Designing a minibinder against an HCP-like protein from Gigaspora

The target is an HCP-like protein from Gigaspora, possibly a single domain of it.

Target sequence: MSNNLTAGYPEKIISLPNETTQITDNFNQLYLKNNNSFNEIVKELYNKYNEELLICQNMNSVINSLDQILANKKQNPESIISWCMDNQSNPMVQIVLARCYRFGKWIEKDEHKAFIYYQKSADMEFVEGIYGVGVCYGKGIGVDKDEHKTFIHYQKAAYMGHIKGANKTAYCYERGV

Starting binder: RVFSLDDNFADDDTQLEFALRVAARGNRDAIAFVLLVFRLKGWLTSDDPQAAEVRRVIRRQLQ

Folding the sequences together gives this model.
Amino acid sequence: MSNNLTAGYPEKIISLPNETTQITDNFNQLYLKNNNSFNEIVKELYNKYNEELLICQNMNSVINSLDQILANKKQNPESIISWCMDNQSNPMVQIVLARCYRFGKWIEKDEHKAFIYYQKSADMEFVEGIYGVGVCYGKGIGVDKDEHKTFIHYQKAAYMGHIKGANKTAYCYERGV
Amino acid sequence: RVFSLDDNFADDDTQLEFALRVAARGNRDAIAFVLLVFRLKGWLTSDDPQAAEVRRVIRRQLQ
Repeated sequence: MSNNLTAGYPEKIISLPNETTQITDNFNQLYLKNNNSFNEIVKELYNKYNEELLICQNMNSVINSLDQILANKKQNPESIISWCMDNQSNPMVQIVLARCYRFGKWIEKDEHKAFIYYQKSADMEFVEGIYGVGVCYGKGIGVDKDEHKTFIHYQKAAYMGHIKGANKTAYCYERGV
Repeated sequence: RVFSLDDNFADDDTQLEFALRVAARGNRDAIAFVLLVFRLKGWLTSDDPQAAEVRRVIRRQLQ
């Protein structure tokens, strides 16, 4: 299995004569550097949100904390969103897109698209996607509220080791579902 | 404090407060998931006084 499922640019798609090897090498190095940089930024965005969610109850603070990551990397939101759109097969990228659509961060808010991206990630058995779908059904984000689907997704996430999923499942039972 | 499906469960004190309430109510299905959280957080063996209190209440409920 090749690395074709990584970042939206195919690795080494250019094959040129040896007389142009330096130009080809410079292009390949720039492509790999840019792709690695965006991939690292997406990982930072994903992890920062998760970390802040564990220690902060203010969603505005969590979402605003992501701006500093872009500032530190000297990147603009349009570049990150465009890269994510080109790399949609990665479940972590799907979560970052879902969060951006859910809150209108760097892109116009669209809760239906947020649900679609959480569902894509859940279909790949990514635990944060499974939990995110549960949140969508619980709050009516992009879909009608559904307490049964909320419970099933939280319980599945809990058994996969998701602490918030486990807490939410306990709450569902406490409420008498 | 009123907990809901919207709650963030952001800090250990909030999680432990919720866990104590669940333990006190005695719903065995809910307690099972409190214990799962305790295992994931390392609270089954913690010296934290609040975690110890939750474990004591759970033991009493399961007698």

All structures and binding effects described here are computed, and none has been measured.

The first round changes binder Phe3 to Asn, Asp6 to Asn and Ala30 to Leu. Phe3 rests on target Tyr171, Asp6 forms a salt bridge with target Lys139, and Ala30, in the binder's second helix, sits against target Ala170. The set is expected to hurt badly and yields no reliable complex. A lost ring, a lost charge or crowding at Ala170 could each be responsible.

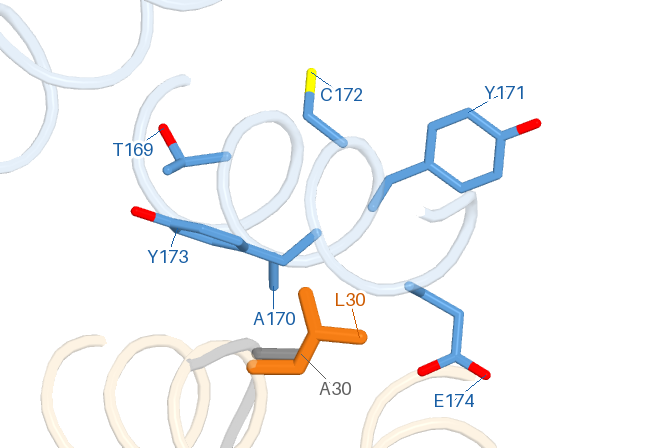
Binder Ala30 to Leu, overlaid on the earlier pose near target Ala170 and Tyr173, with the old side chain gray, the new one orange and target residues blue. These views use one predicted model apiece and draw its polar contacts as dashes; the discussion ignores those that don't recur across predictions.

Round two changes binder Asn8 to Asp, Ala10 to Gly and Leu36 to Ile. In the opening loop, Asn8 touches target Leu53 and Ala10 grazes the stretch from Leu54 to Gln57, while Leu36 lies on target Ala158 and Ala166. Together these are expected to help, and the variant becomes the working design. Asp8 pairs with target Lys168, Ile36 meets target Tyr159 and Ala166, and binder Asp11 gains a backbone hydrogen bond to target Leu54. Charge pairing, loop flexibility and helix packing may all contribute, but none is isolated.

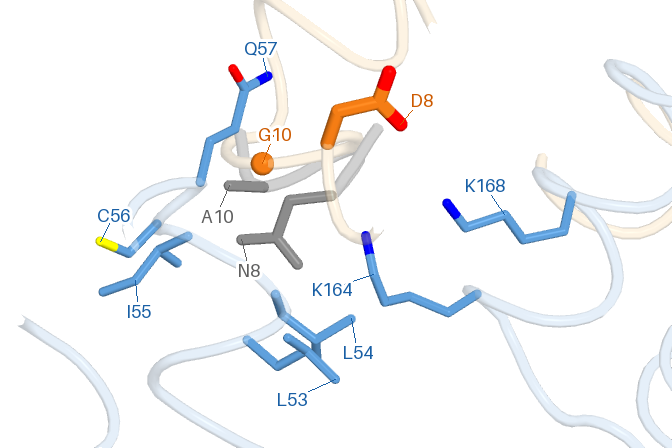
Binder Asn8 to Asp and Ala10 to Gly, near target Leu53 to Gln57, Lys164 and Lys168.

Round three takes binder Phe3 to His, Phe18 to Leu and Leu40 to Met. Phe3 now only brushes target Tyr171, Phe18 in the first helix covers target Ala170 and Tyr171, and Leu40 contacts target Gly161 and Ile163. These changes are expected to hurt severely, leaving the binder's placement uncertain. Losing the broad ring of Phe18 is one plausible cause.

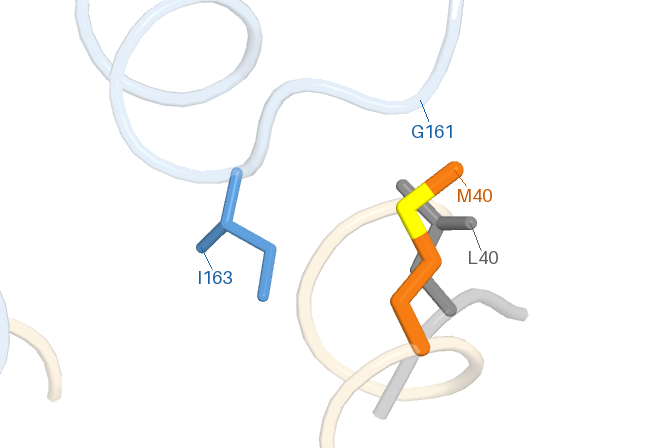
Binder Leu40 to Met, beside target Gly161 and Ile163.

In round four, binder Asp29, which leans on target Tyr173 early in the second helix, becomes Pro. This alone is expected to hurt greatly, and no dependable pose emerges. Proline removes both a charge and a backbone NH, which may disturb how the helix begins.

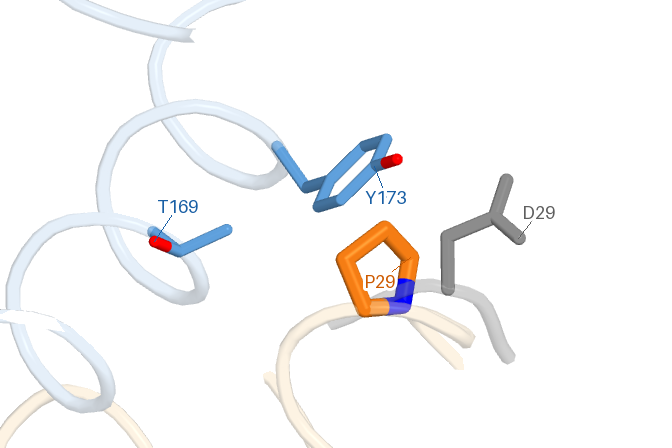
Binder Asp29 to Pro, overlaid on the earlier pose by target Thr169 and Tyr173.

Round five changes binder Phe33 to Trp. The Phe ring fills a pocket formed by target Gln155, Ala158, Tyr159, Ala166, Thr169, Ala170 and Tyr173. Trp is expected to hurt heavily, with no convincing complex. The pocket probably cannot accommodate the larger indole.

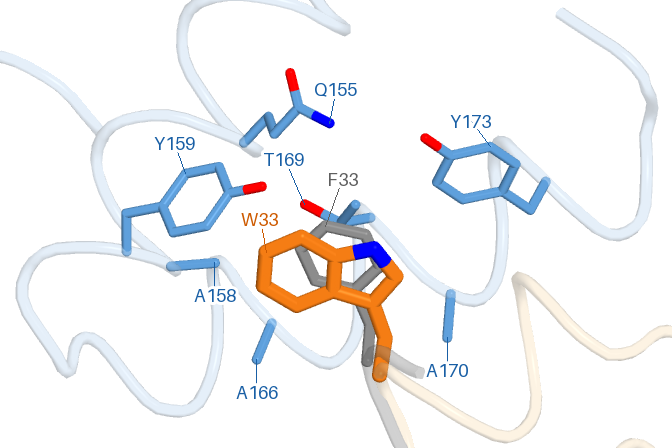
Binder Phe33 to Trp, among target Ala158, Tyr159, Ala166 and Tyr173.

Round six tries Phe33 to Ile in the same pocket. It is expected to hurt a great deal. Ile still reaches target Ala158, Tyr159, Ala166 and Tyr173, but not Gln155, Thr169 or Ala170. Binder Phe18 gains contact with target Glu174, while hydrogen bonds from binder Gln15 to target Asn167 and binder Asn27 to the target Tyr173 backbone disappear. An underfilled pocket seems to unsettle the surrounding interface.

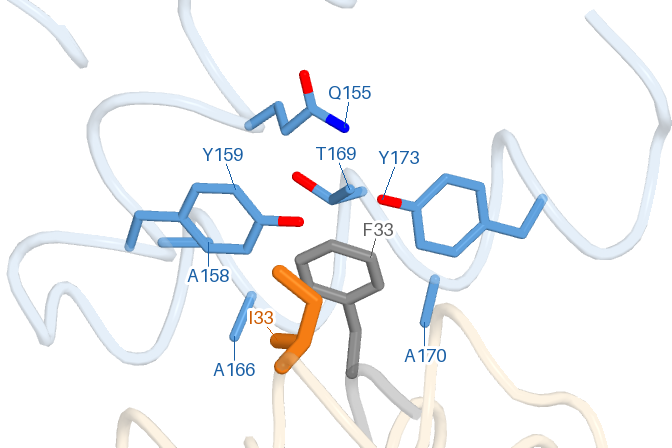
Binder Phe33 to Ile, with target Gln155, Tyr159, Thr169 and Tyr173.

Round seven combines binder Ser4 to Gly, Asp11 to Glu and Val22 to Thr. Ser4 skims target Lys168 and Tyr171, Asp11 makes its backbone bond to target Leu54, and Val22 sits against target Glu174. The combination is expected to hurt sharply, and the binder finds no settled position. Gly may loosen the loop and Thr weaken the first helix, though the causes cannot be separated.

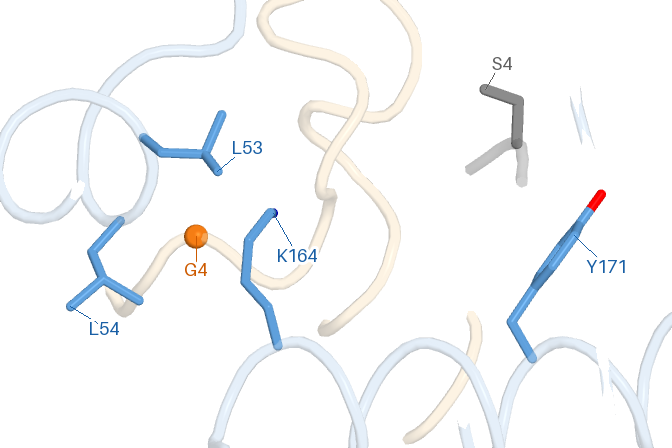
Binder Ser4 to Gly, overlaid on the earlier pose near target Lys164 and Tyr171.

Round eight changes binder Gly10, in light contact with target Leu54, Ile55 and Gln57, to Thr. This is expected to make little difference and is not kept. Thr lies against target Leu54, Cys56 and Gln57 and hydrogen bonds to the Cys56 backbone, but binder Asp11 loses its bond to Leu54. The gain and loss may cancel.

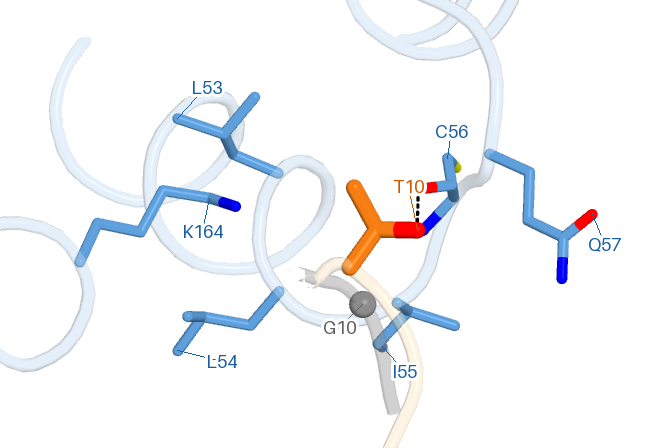
Binder Gly10 to Thr, alongside target Leu54, Cys56 and Gln57.

Round nine changes binder Asp7 to Tyr, Asp8 to Leu and Asp11 to Glu. Asp7 lies loosely near target Gln57, Tyr131, Lys139 and Lys168, Asp8 pairs with Lys168, and Asp11 bonds to the target Leu54 backbone. The trio is expected to hurt badly and gives no trustworthy pose. Removing negative charge beside target lysines is a likely problem, although Glu11 also appears in round seven and could share the blame.

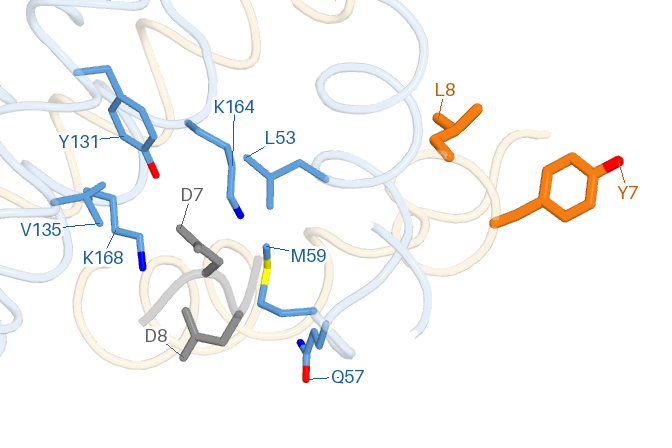
Binder Asp8 to Leu and Asp7 to Tyr, overlaid on the earlier pose near target Tyr131, Lys164 and Lys168.

Round ten changes binder Phe33, in its pocket between target Tyr159 and Tyr173, to Thr. The swap is expected to hurt severely, with no reliable binding geometry. A small polar side chain presumably leaves this largely hydrophobic site unfilled.

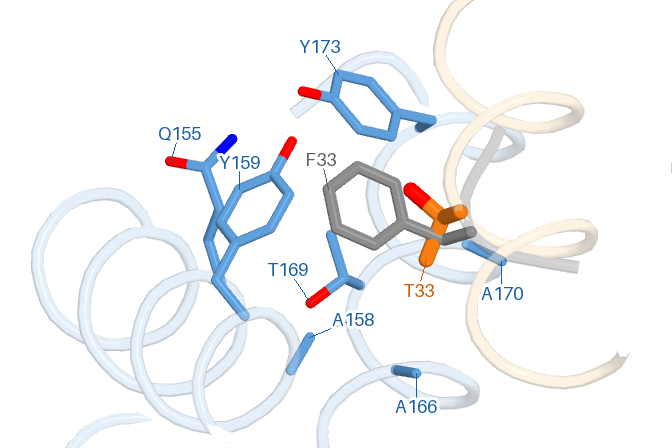
Binder Phe33 to Thr, near target Tyr159, Ala166 and Tyr173.

Round eleven puts Leu in place of that same Phe33. Leu is expected to hurt greatly, and the complex is poorly defined. Taken with Trp, Ile and Thr, this suggests that hydrophobicity is not enough and that the pocket needs a flat ring of Phe's size.

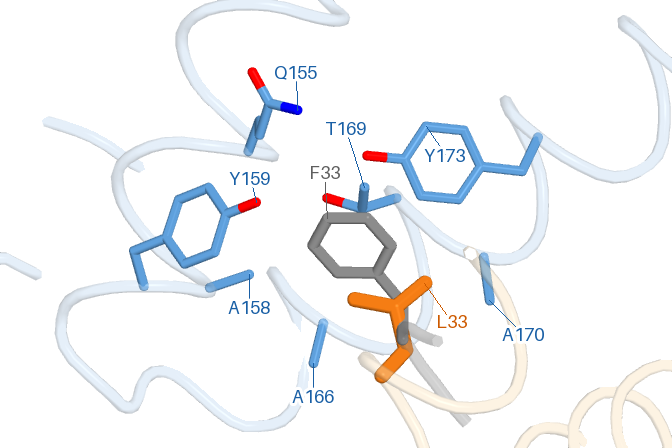
Binder Phe33 to Leu, near target Ala158, Tyr159, Ala170 and Tyr173.

Round twelve changes binder Arg1 to Tyr, Ser4 to Val and Lys41 to His. Arg1 and Ser4 brush target Tyr171, Ser4 also brushes Lys168, and Lys41 rests on target Ile163. Collectively they are expected to hurt heavily. His41 keeps the Ile163 contact, but the pose shifts, and binder Leu5 loses target Tyr154, Tyr171 and its backbone bond to Lys168. New loop contacts, including binder Phe9 with target Arg175, apparently do not compensate.

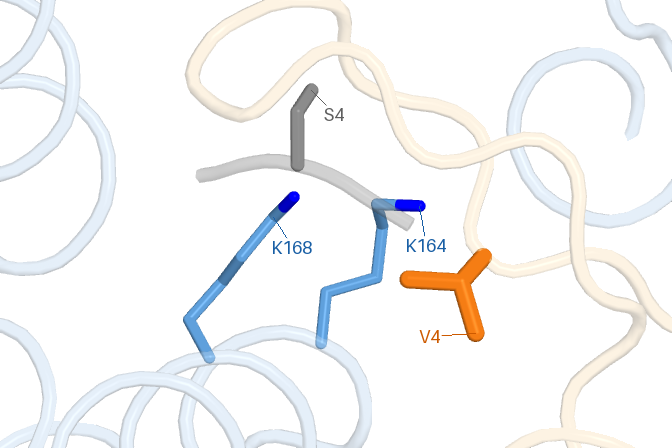
Binder Ser4 to Val, with the old binder overlaid on the new pose, near target Lys164 and Lys168.

Round thirteen changes binder Leu5 to Phe, Gln15 to Arg and Arg25 to Ser. Leu5 holds the target contacts just described, Gln15 hydrogen bonds to target Asn167, and Arg25 pairs with target Glu174. The net expected effect is neutral, so the working design stays. Phe5 and Ser25 make no lasting contact, and binder Asp11 loses its backbone bond. Arg15 instead bonds to the target Leu54 backbone, though close to the like charge of Lys164, and binder Arg21 takes over the Glu174 salt bridge. These replacements may offset the losses.

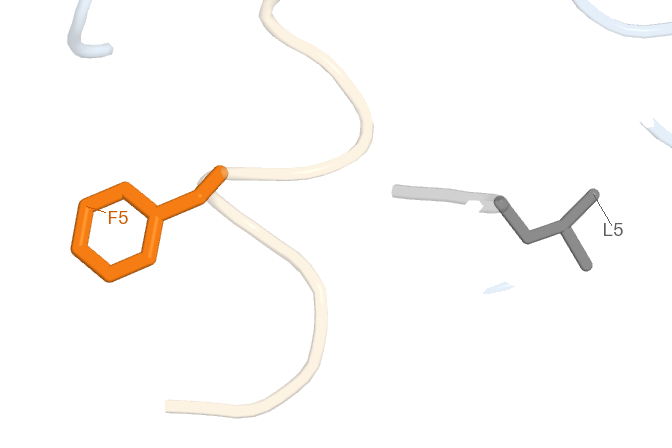
Binder Leu5 to Phe, with the old binder overlaid on the new pose and no target residue close enough to draw.

Round fourteen changes only binder Arg1, which grazes target Tyr171, to Met. That is expected to hurt a great deal. Met makes no persistent contact, binder Leu5 loses target Tyr154, and binder Asp11 and Asn27 lose their hydrogen bonds to the target. Arg1's faint contact does not explain so large an effect.

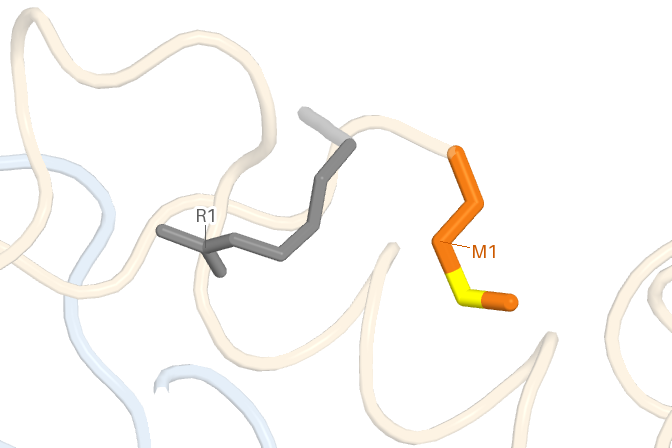
Binder Arg1 to Met, with the old binder overlaid on the new pose and no target residue in range.

Round fifteen changes binder Gln50, in the third helix and without stable target contact, to Arg. It is expected to help and joins the working design. Arg50 also stays clear of the target, so contacts offer no explanation, though an effect on the binder's own fold or charge is possible.

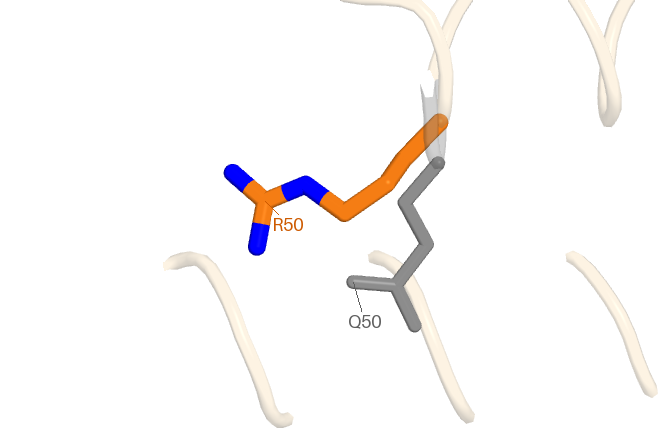
Binder Gln50 to Arg, with no target residue near enough to show.

Round sixteen changes binder Asp11, by now only brushing target Leu54, to Thr. Predicted binding is essentially unchanged, and Asp stays. Thr lightly touches target Leu54, Ile55 and Gln57, while binder Asp7 loses a backbone bond to target Lys168, perhaps an even trade.

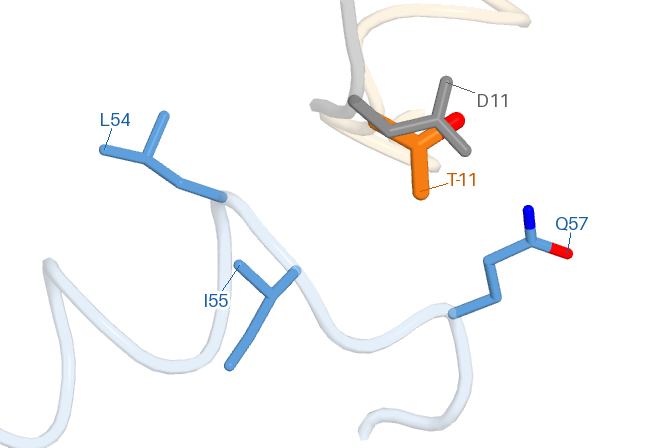
Binder Asp11 to Thr, beside target Leu54, Ile55 and Gln57.

The best design is that of round fifteen, carrying Asn8 to Asp, Ala10 to Gly, Leu36 to Ile and Gln50 to Arg. It has a confidently modelled interface and is expected to bind far better than the starting binder.

Final binder: RVFSLDDDFGDDDTQLEFALRVAARGNRDAIAFVLIVFRLKGWLTSDDPRAAEVRRVIRRQLQ

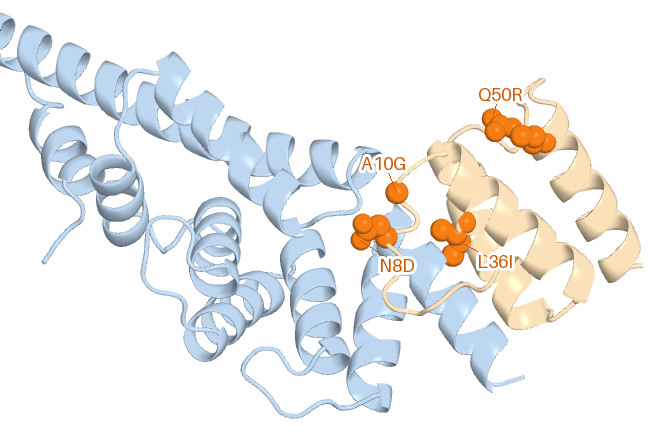
The final complex, with the target pale blue, the binder pale orange and side chains that differ from the start as orange spheres.

Above all, the predictions favor Phe at binder position 33, between target Tyr159 and Tyr173, over larger, aliphatic or polar replacements. Around it, the favored design has Ala30 and Phe18 over target Ala170, and aliphatic Ile36, Val37 and Leu40 along the surface from target Tyr159 to Asn167, though these positions were not tested singly.

The predictions also favor an acidic binder loop at positions 6 to 8, facing target Lys139 and Lys168, although the Asp8 salt bridge is not evident in the final model. Target Glu174 suits a nearby binder Arg, at 25 or apparently 21. Binder positions 10 and 11 tolerate Thr, and Arg is preferred at 50. The changes to avoid are Pro at 29, Met in place of Arg1 and, more tentatively, stripping charge from the loop.